# A Nanobody Against Ribosomal Protein uL22

An arginine projects from a helix of the target, bacterial large ribosomal subunit protein uL22. Beside it lie two alanines and a phenylalanine, with polar side chains farther along the helix and a leucine-bearing loop nearby.

Target sequence: MEAQATAKYLRISPSKLMQVIPLIKGKRGDVAENILQMTQKKASYLIHKTLASCFANLRMRSPLSELKDIRIKNIMVGPGPTMKRTIPISRGRANRILKRTAHLTVLIEKV

Starting nanobody: DVQLVESGGGLVQPGGSLRLSCAASESISGIKLLAWYRQGPGEQRELVAVIIGDDETKYADSVKGRFTISRDNAKNMVYLLMSNLRPEDTAVYYCNRESGPPWGQGTQVTVSS

Co-folded model of the target and the binder:
Amino acid sequence: MEAQATAKYLRISPSKLMQVIPLIKGKRGDVAENILQMTQKKASYLIHKTLASCFANLRMRSPLSELKDIRIKNIMVGPGPTMKRTIPISRGRANRILKRTAHLTVLIEKV
Amino acid sequence: DVQLVESGGGLVQPGGSLRLSCAASESISGIKLLAWYRQGPGEQRELVAVIIGDDETKYADSVKGRFTISRDNAKNMVYLLMSNLRPEDTAVYYCNRESGPPWGQGTQVTVSS
């Protein structure tokens, strides 16, 4: 039994999400949660919330499932739209900055 | 470690409303998944409602449109507002989190005419 969840348009660069994935991919769900809680990064928070949504989807079909009963099968990151912002830098001039977004998919399976 | 204590159950007539409360022994602000379950006489425990983070909710089809889960991080409380109650909603209601047990004693809801 598998479940997935996708969070789109996350205000984070894909590369920052990619830094966290190796810490939890393939791990048992309770181990992954502990790692995400101890890692104080925006990426860890976003992955943890998406994992919680994914696990909620599993529990709708298997109500008594626990995090120890599941494994992180895959985590996929895709680039989202890049937002272009103009900020003032001096009188009559502005700078253009890029704000990247990402799409995050978490896939879990019962073991 | 976090202990969850259910309250607010009682006897109510069909069509009535009731709000269940779940008090946590410590802060819930870091908990990503909180849920209400129920177990009717001779039945297995079933998932009723889930809140994910602060605002994402999911409901069992049997209660969708009638029940509302919410959380108050400042008060360390989870709520289940039940409306338009039916006899089949009669059960012991439990709240729980993503890490599983322990289960509390629950709170009995009885809908009877």

All structures and binding outcomes here come from prediction, and none has been measured. Numbering runs sequentially along each chain and follows no antibody scheme. Each variant is built on and compared with the template, the best design so far.

## CDR1 and CDR3 around target R59

Suppose L33I in CDR1 and P101R in CDR3 were present. Would the nanobody become a poorer binder?

Yes, a far poorer one is predicted. In the template, binder L33 rests on target A52 and A56, and binder P101 on target E66. The variant has no reliable modelled placement, so contacts cannot show which replacement is responsible.

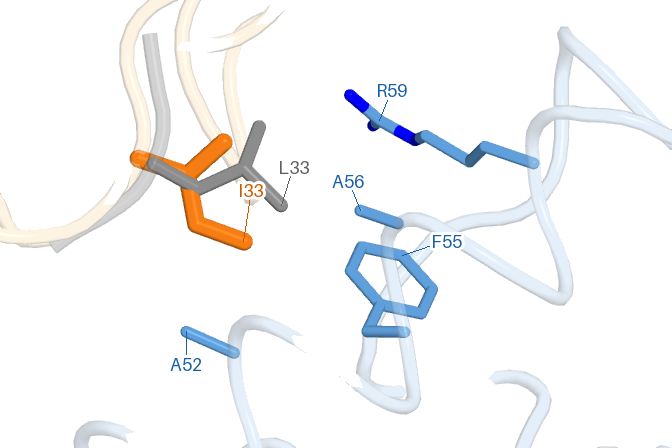
L33I beside target A52, F55, A56 and R59, with the old side chain gray, the new one orange and target residues blue. Each close-up shows one of several predicted models, with close polar atoms joined by dashes; some don't hold up in repeat predictions, and the text doesn't count them.

Is L33Y bad news for binding?

No, it is predicted to be good news, and this variant becomes the template. Tyrosine keeps the contacts with target A52 and A56, reaches F55 and hydrogen-bonds to R59. Its ring probably covers this nonpolar patch more fully while offering the arginine a polar partner. Elsewhere, binder D55 gains a salt bridge to target K49, though binder Y37 loses a hydrogen bond to the backbone of target P63.

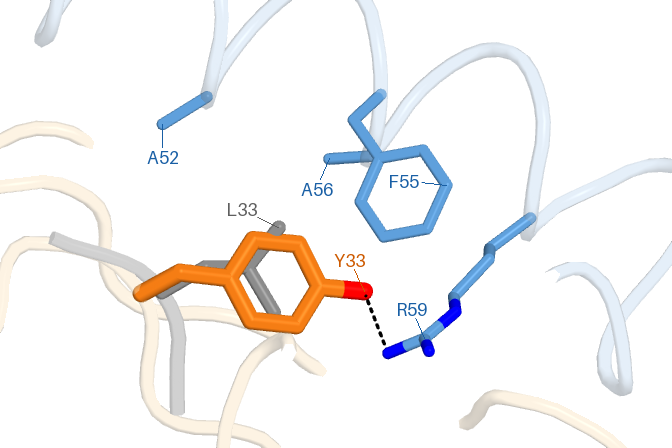
L33Y with target A52, F55, A56 and R59.

Does E98Y in CDR3 favour binding or disfavour it?

It strongly disfavours predicted binding. Binder E98 lies against target E33, F55 and L67 and makes a backbone hydrogen bond to R59. Removing a negative charge near target E33 looks attractive, yet the variant cannot be placed with confidence, leaving the loss unexplained.

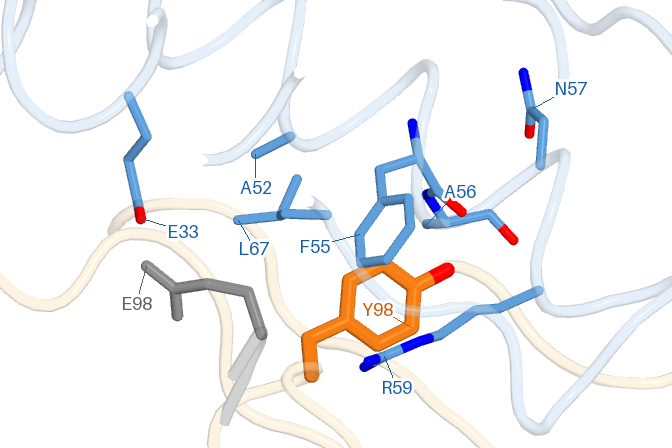
E98Y laid onto the template's pose, near target E33, F55, R59 and L67.

Suppose K32P in CDR1 accompanied E98Y. Would binding be poorer?

Yes, it is expected to be much poorer. Binder position 32 shifts from target Y45 and H48 to H48 and K49. Binder Y98 keeps the glutamate's partners, adds target A52 and hydrogen-bonds to H48. However, binder Y33 leaves target F55, binder V50 leaves target A56, and binder D55 loses its salt bridge. These losses may outweigh the local gains.

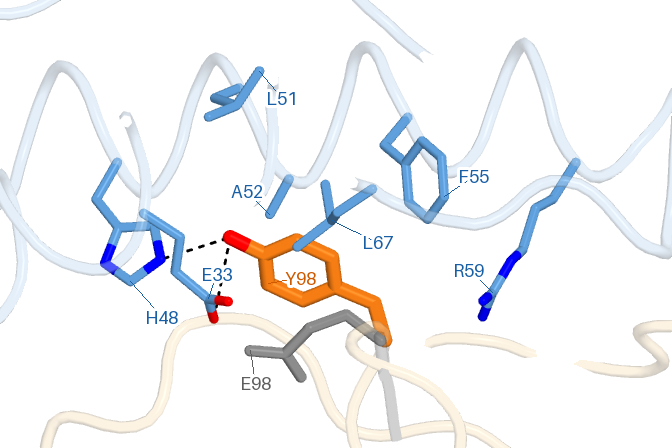
E98Y among target E33, H48, A52, F55, R59 and L67.

May I ask whether Y33R, Y59A and P101K together are bad news for binding?

Yes, very bad news, by prediction. Binder Y33 gives up the ring that covers target A52, F55 and A56, and binder P101 is taken from beside target E66. Binder Y59, in CDR2, only grazes target M60. An arginine near target R59 might be repelled, but no dependable complex emerges to support that idea.

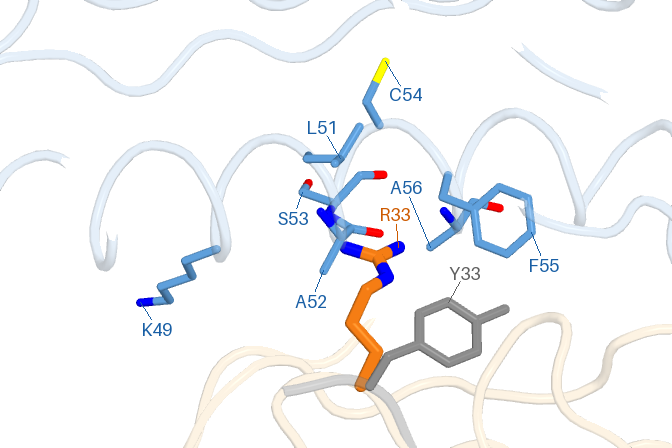
Y33R laid onto the template's pose, near target K49, A52, F55 and A56.

Does K32P paired with G100S in CDR3 favour binding or disfavour it?

The pair heavily disfavours it in the model. Binder K32 leans on target Y45 and H48, while binder G100 just brushes target R59. Introducing proline and removing glycine both restrict the backbone, which could matter, but the variant's binding geometry is too uncertain to tell.

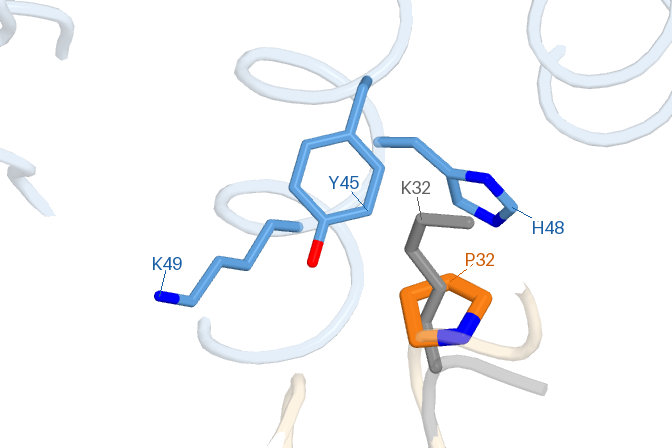
K32P with target Y45, H48 and K49.

Suppose K32F, E98G and P101S were present. Would this be a poorer binder?

Yes, a poorer one is predicted. Binder F32 meets the same target residues as the lysine, Y45 and H48. Binder G98 retains only faint contacts where glutamate lies against target E33, F55 and L67, and binder S101 loses the proline's hold on target E66. Thinner CDR3 packing is a plausible cause.

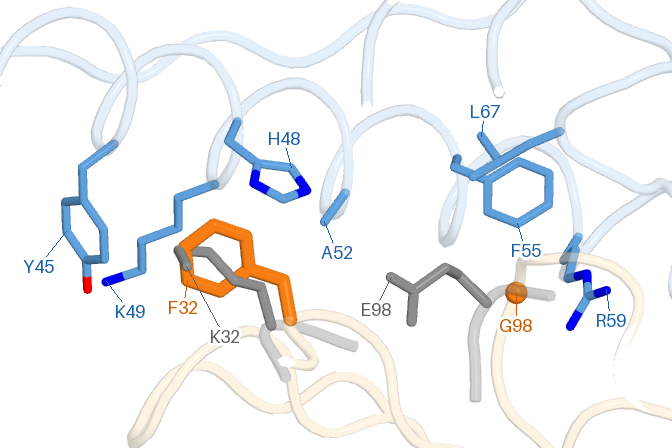
K32F and E98G with target Y45, H48, F55, R59 and L67.

Is E98L alone bad news for binding?

Yes, computed binding is far worse. Leucine would seem to suit the glutamate's nonpolar neighbours, target F55 and L67, without repelling target E33. Yet no convincing arrangement is found on this template, so the contacts offer no explanation.

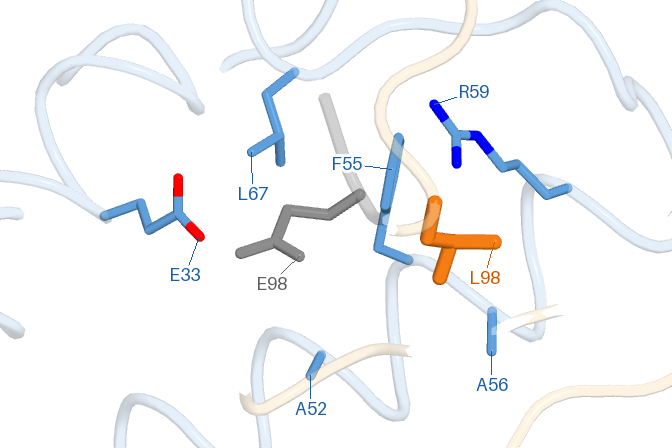
E98L laid onto the template's pose, near target E33, F55, R59 and L67.

Do Y33F and the CDR3 replacement R97Y favour binding or disfavour it?

They sharply disfavour predicted binding, and the nanobody finds no clear position. Phenylalanine lacks the hydroxyl of binder Y33, a hydrogen-bonding partner of target R59. That loss may matter, but binder R97, which scarcely reaches the same arginine, changes too and could share the blame.

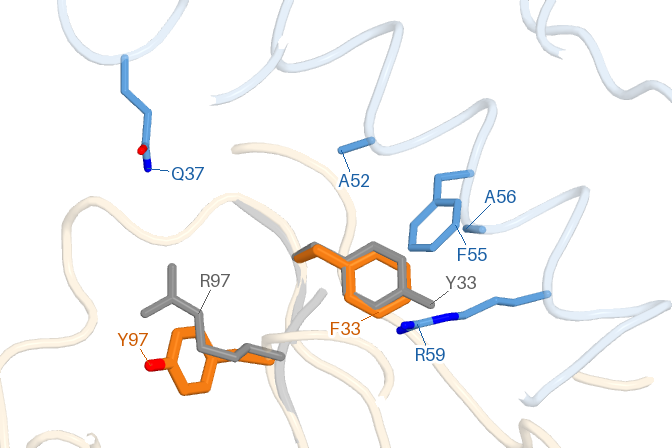
Y33F and R97Y laid onto the template's pose, near target Q37, A52, F55, A56 and R59.

## CDR2 and its neighbours along the helix

Suppose CDR2 carried G53F and T57K. Would the nanobody bind more poorly?

No, it is predicted to bind better, and both replacements enter the template. Binder G53 has no lasting contact, whereas F53 lies against target Y45, H48 and K49. Binder position 57 stays clear of the target either way, so the new aromatic packing is the likelier contributor, though it is not tested alone.

The interface also adjusts. Binder K32 leaves target Y45, binder Y33 shifts its packing from target A52 and F55 to R59, and binder S99 gains a hydrogen bond to that arginine.

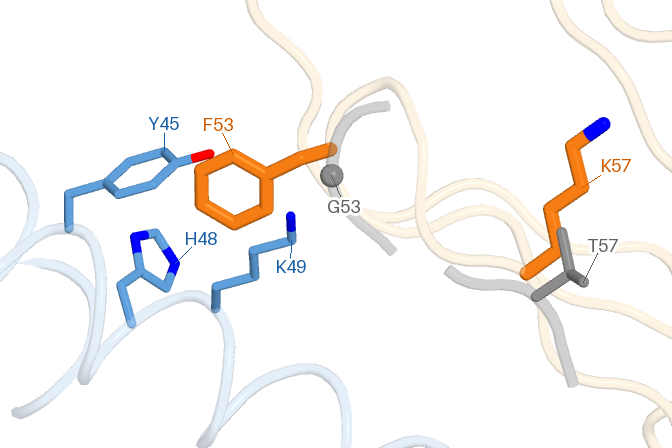
G53F and T57K with target Y45, H48 and K49.

May I ask whether E98Y with G100S is bad news for this template?

Yes, the prediction is bad news. Binder E98 now only skims target R59, while Y98 settles against target E33, F55 and L67. Binder S100 loses the glycine's light touch on target E66. Meanwhile, binder Y33 regains target F55 but loses its packing and hydrogen bond with R59. That may be the cost, even though binder Y37 picks up a bond to the arginine.

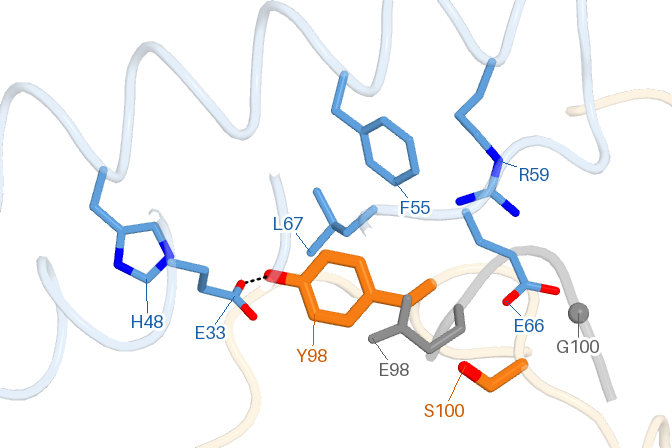
E98Y and G100S with target E33, F55, R59, E66 and L67.

Do Y33M and K58S favour binding or disfavour it?

They are computed to disfavour it greatly. Binder Y33 contacts target A56 and R59, and binder K58, in CDR2, hydrogen-bonds to target S53. Methionine has no hydroxyl and serine is much shorter than lysine, so both attachments may suffer, although there is no trustworthy structure to inspect.

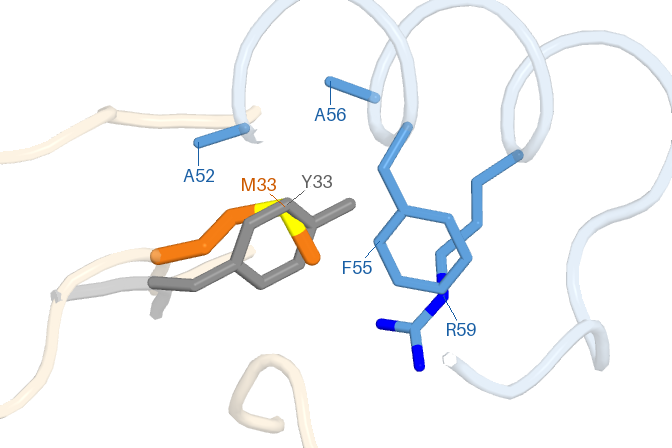
Y33M with target A52, F55, A56 and R59.

Suppose I52P and F53M were present in CDR2. Would binding be poorer?

Yes, far poorer in the prediction. Binder I52 covers target A52 and S53, and binder F53 covers target Y45, H48 and K49. Proline may distort the loop, and methionine offers no flat ring, but the variant's uncertain placement leaves both explanations open.

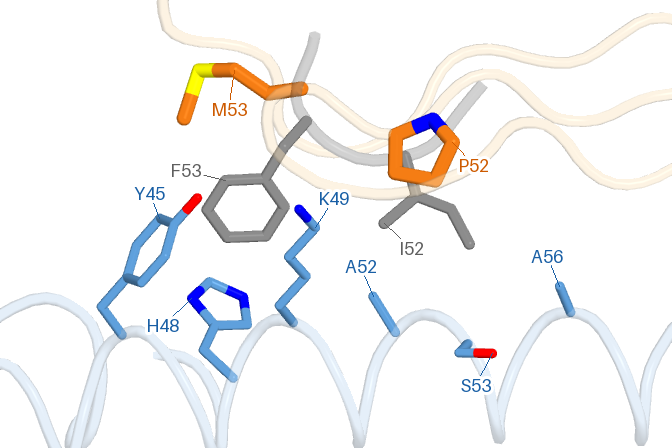
I52P and F53M laid onto the template's pose, near target Y45, H48, K49, A52 and S53.

## The loops facing target H48, F55 and L67

Are I31D and K32P in CDR1, together with E98Y, bad news for binding?

No, they are predicted to be good news, and all three join the template. Binder P32 rests on target H48, which the lysine hardly reaches. Binder Y98 turns a marginal contact into packing on target E33, A52, F55 and L67, with a backbone hydrogen bond to R59. Binder S99 releases that arginine, but binder Y33 keeps its bond.

The same K32P and E98Y pair fares badly without binder D31, F53 and K57, so context appears decisive. Binder position 31 has no stable target contact before or after, and any contribution from it is probably indirect.

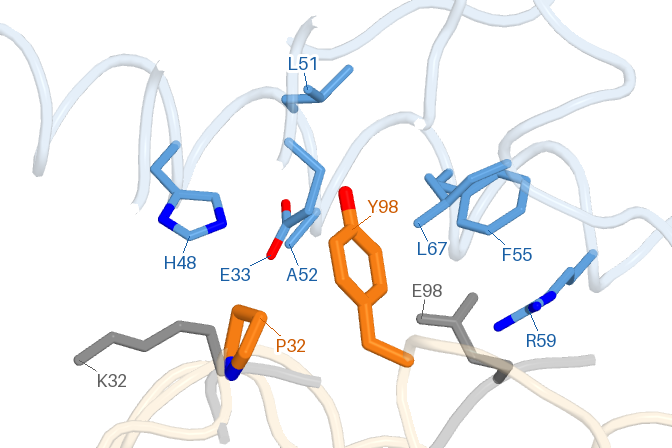
E98Y and K32P, with the old binder laid onto the new pose, near target E33, H48, F55, R59 and L67.

Do Y98L and P101R favour binding or disfavour it?

They favour modelled binding, and both are carried forward. Binder L98 gives up target A52 but keeps E33, F55, L67 and the backbone bond to R59, suggesting that leucine suffices in this setting. Binder R101 has no steady partner, whereas the proline touches target E66. Framework residue L47 of the binder also gains target A56. Both replacements appear in failures on earlier templates, and neither can be credited alone.

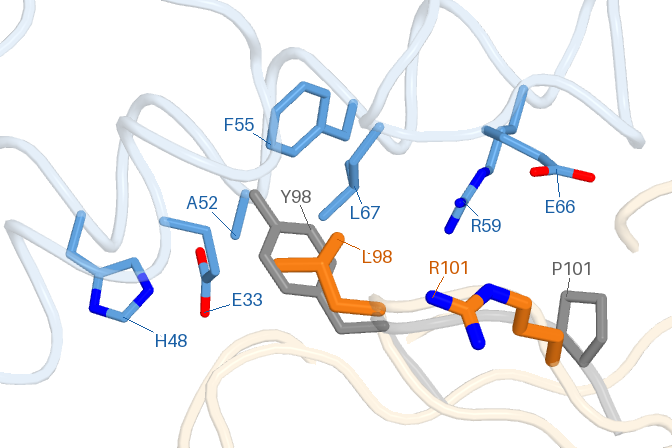
Y98L and P101R with target E33, F55, R59, E66 and L67.

Suppose Y59E, S99V and G100V were present. Would the nanobody become a poorer binder?

No, it is expected to be about as good as before, and the template stays. Before and after, these binder positions make only glancing contacts: 59 with target M60, and 99 and 100 around target R59 and L67. Binder L47 loses target A56, with little apparent effect.

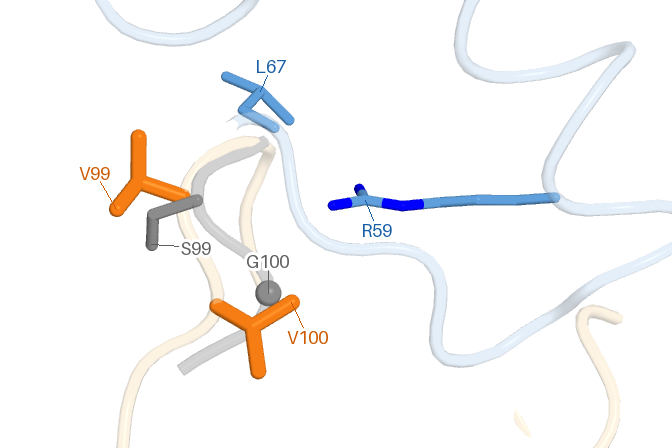
S99V and G100V with target R59 and L67.

## The whole interface

The best design is the template formed by adding Y98L and P101R, and it is predicted to bind far better than the starting nanobody. Relative to the start, it carries I31D, K32P, L33Y, G53F, T57K, E98L and P101R.

Final sequence: DVQLVESGGGLVQPGGSLRLSCAASESISGDPYLAWYRQGPGEQRELVAVIIFDDEKKYADSVKGRFTISRDNAKNMVYLLMSNLRPEDTAVYYCNRLSGRPWGQGTQVTVSS

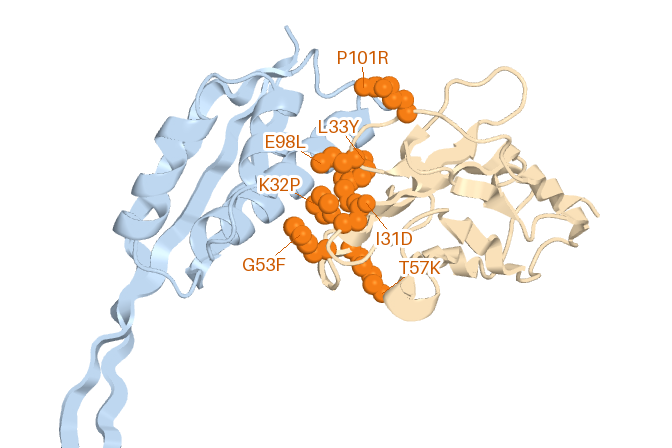
The whole final complex, with the target pale blue, the binder pale orange and side chains that differ from the start as orange spheres.

The predictions favour a tyrosine at binder position 33, covering target A56 and hydrogen-bonding to R59. This is the only improvement traced to a single replacement. They also favour designs with an aromatic ring at binder 53, against target Y45, H48 and K49, and accept a compact proline at binder 32 once the surrounding loops have changed. In that setting, a hydrophobic residue at binder 98 suits target F55 and L67 and keeps a backbone bond to R59.

Around these positions, binder L47, V50 and I52 supply nonpolar packing along the helix, while binder R45 and W103 meet target L64. Binder D55 pairs with target K49, and binder E56 and K58 hydrogen-bond to target S53, with K58 also reaching target N57.

The predictions argue against giving up binder Y33 or disturbing binder I52 and F53, although those losses all involve several replacements at once. They also caution against judging a side chain by its local contacts alone: tyrosine or leucine at binder 98 is favoured only alongside changes in CDR1 and CDR2.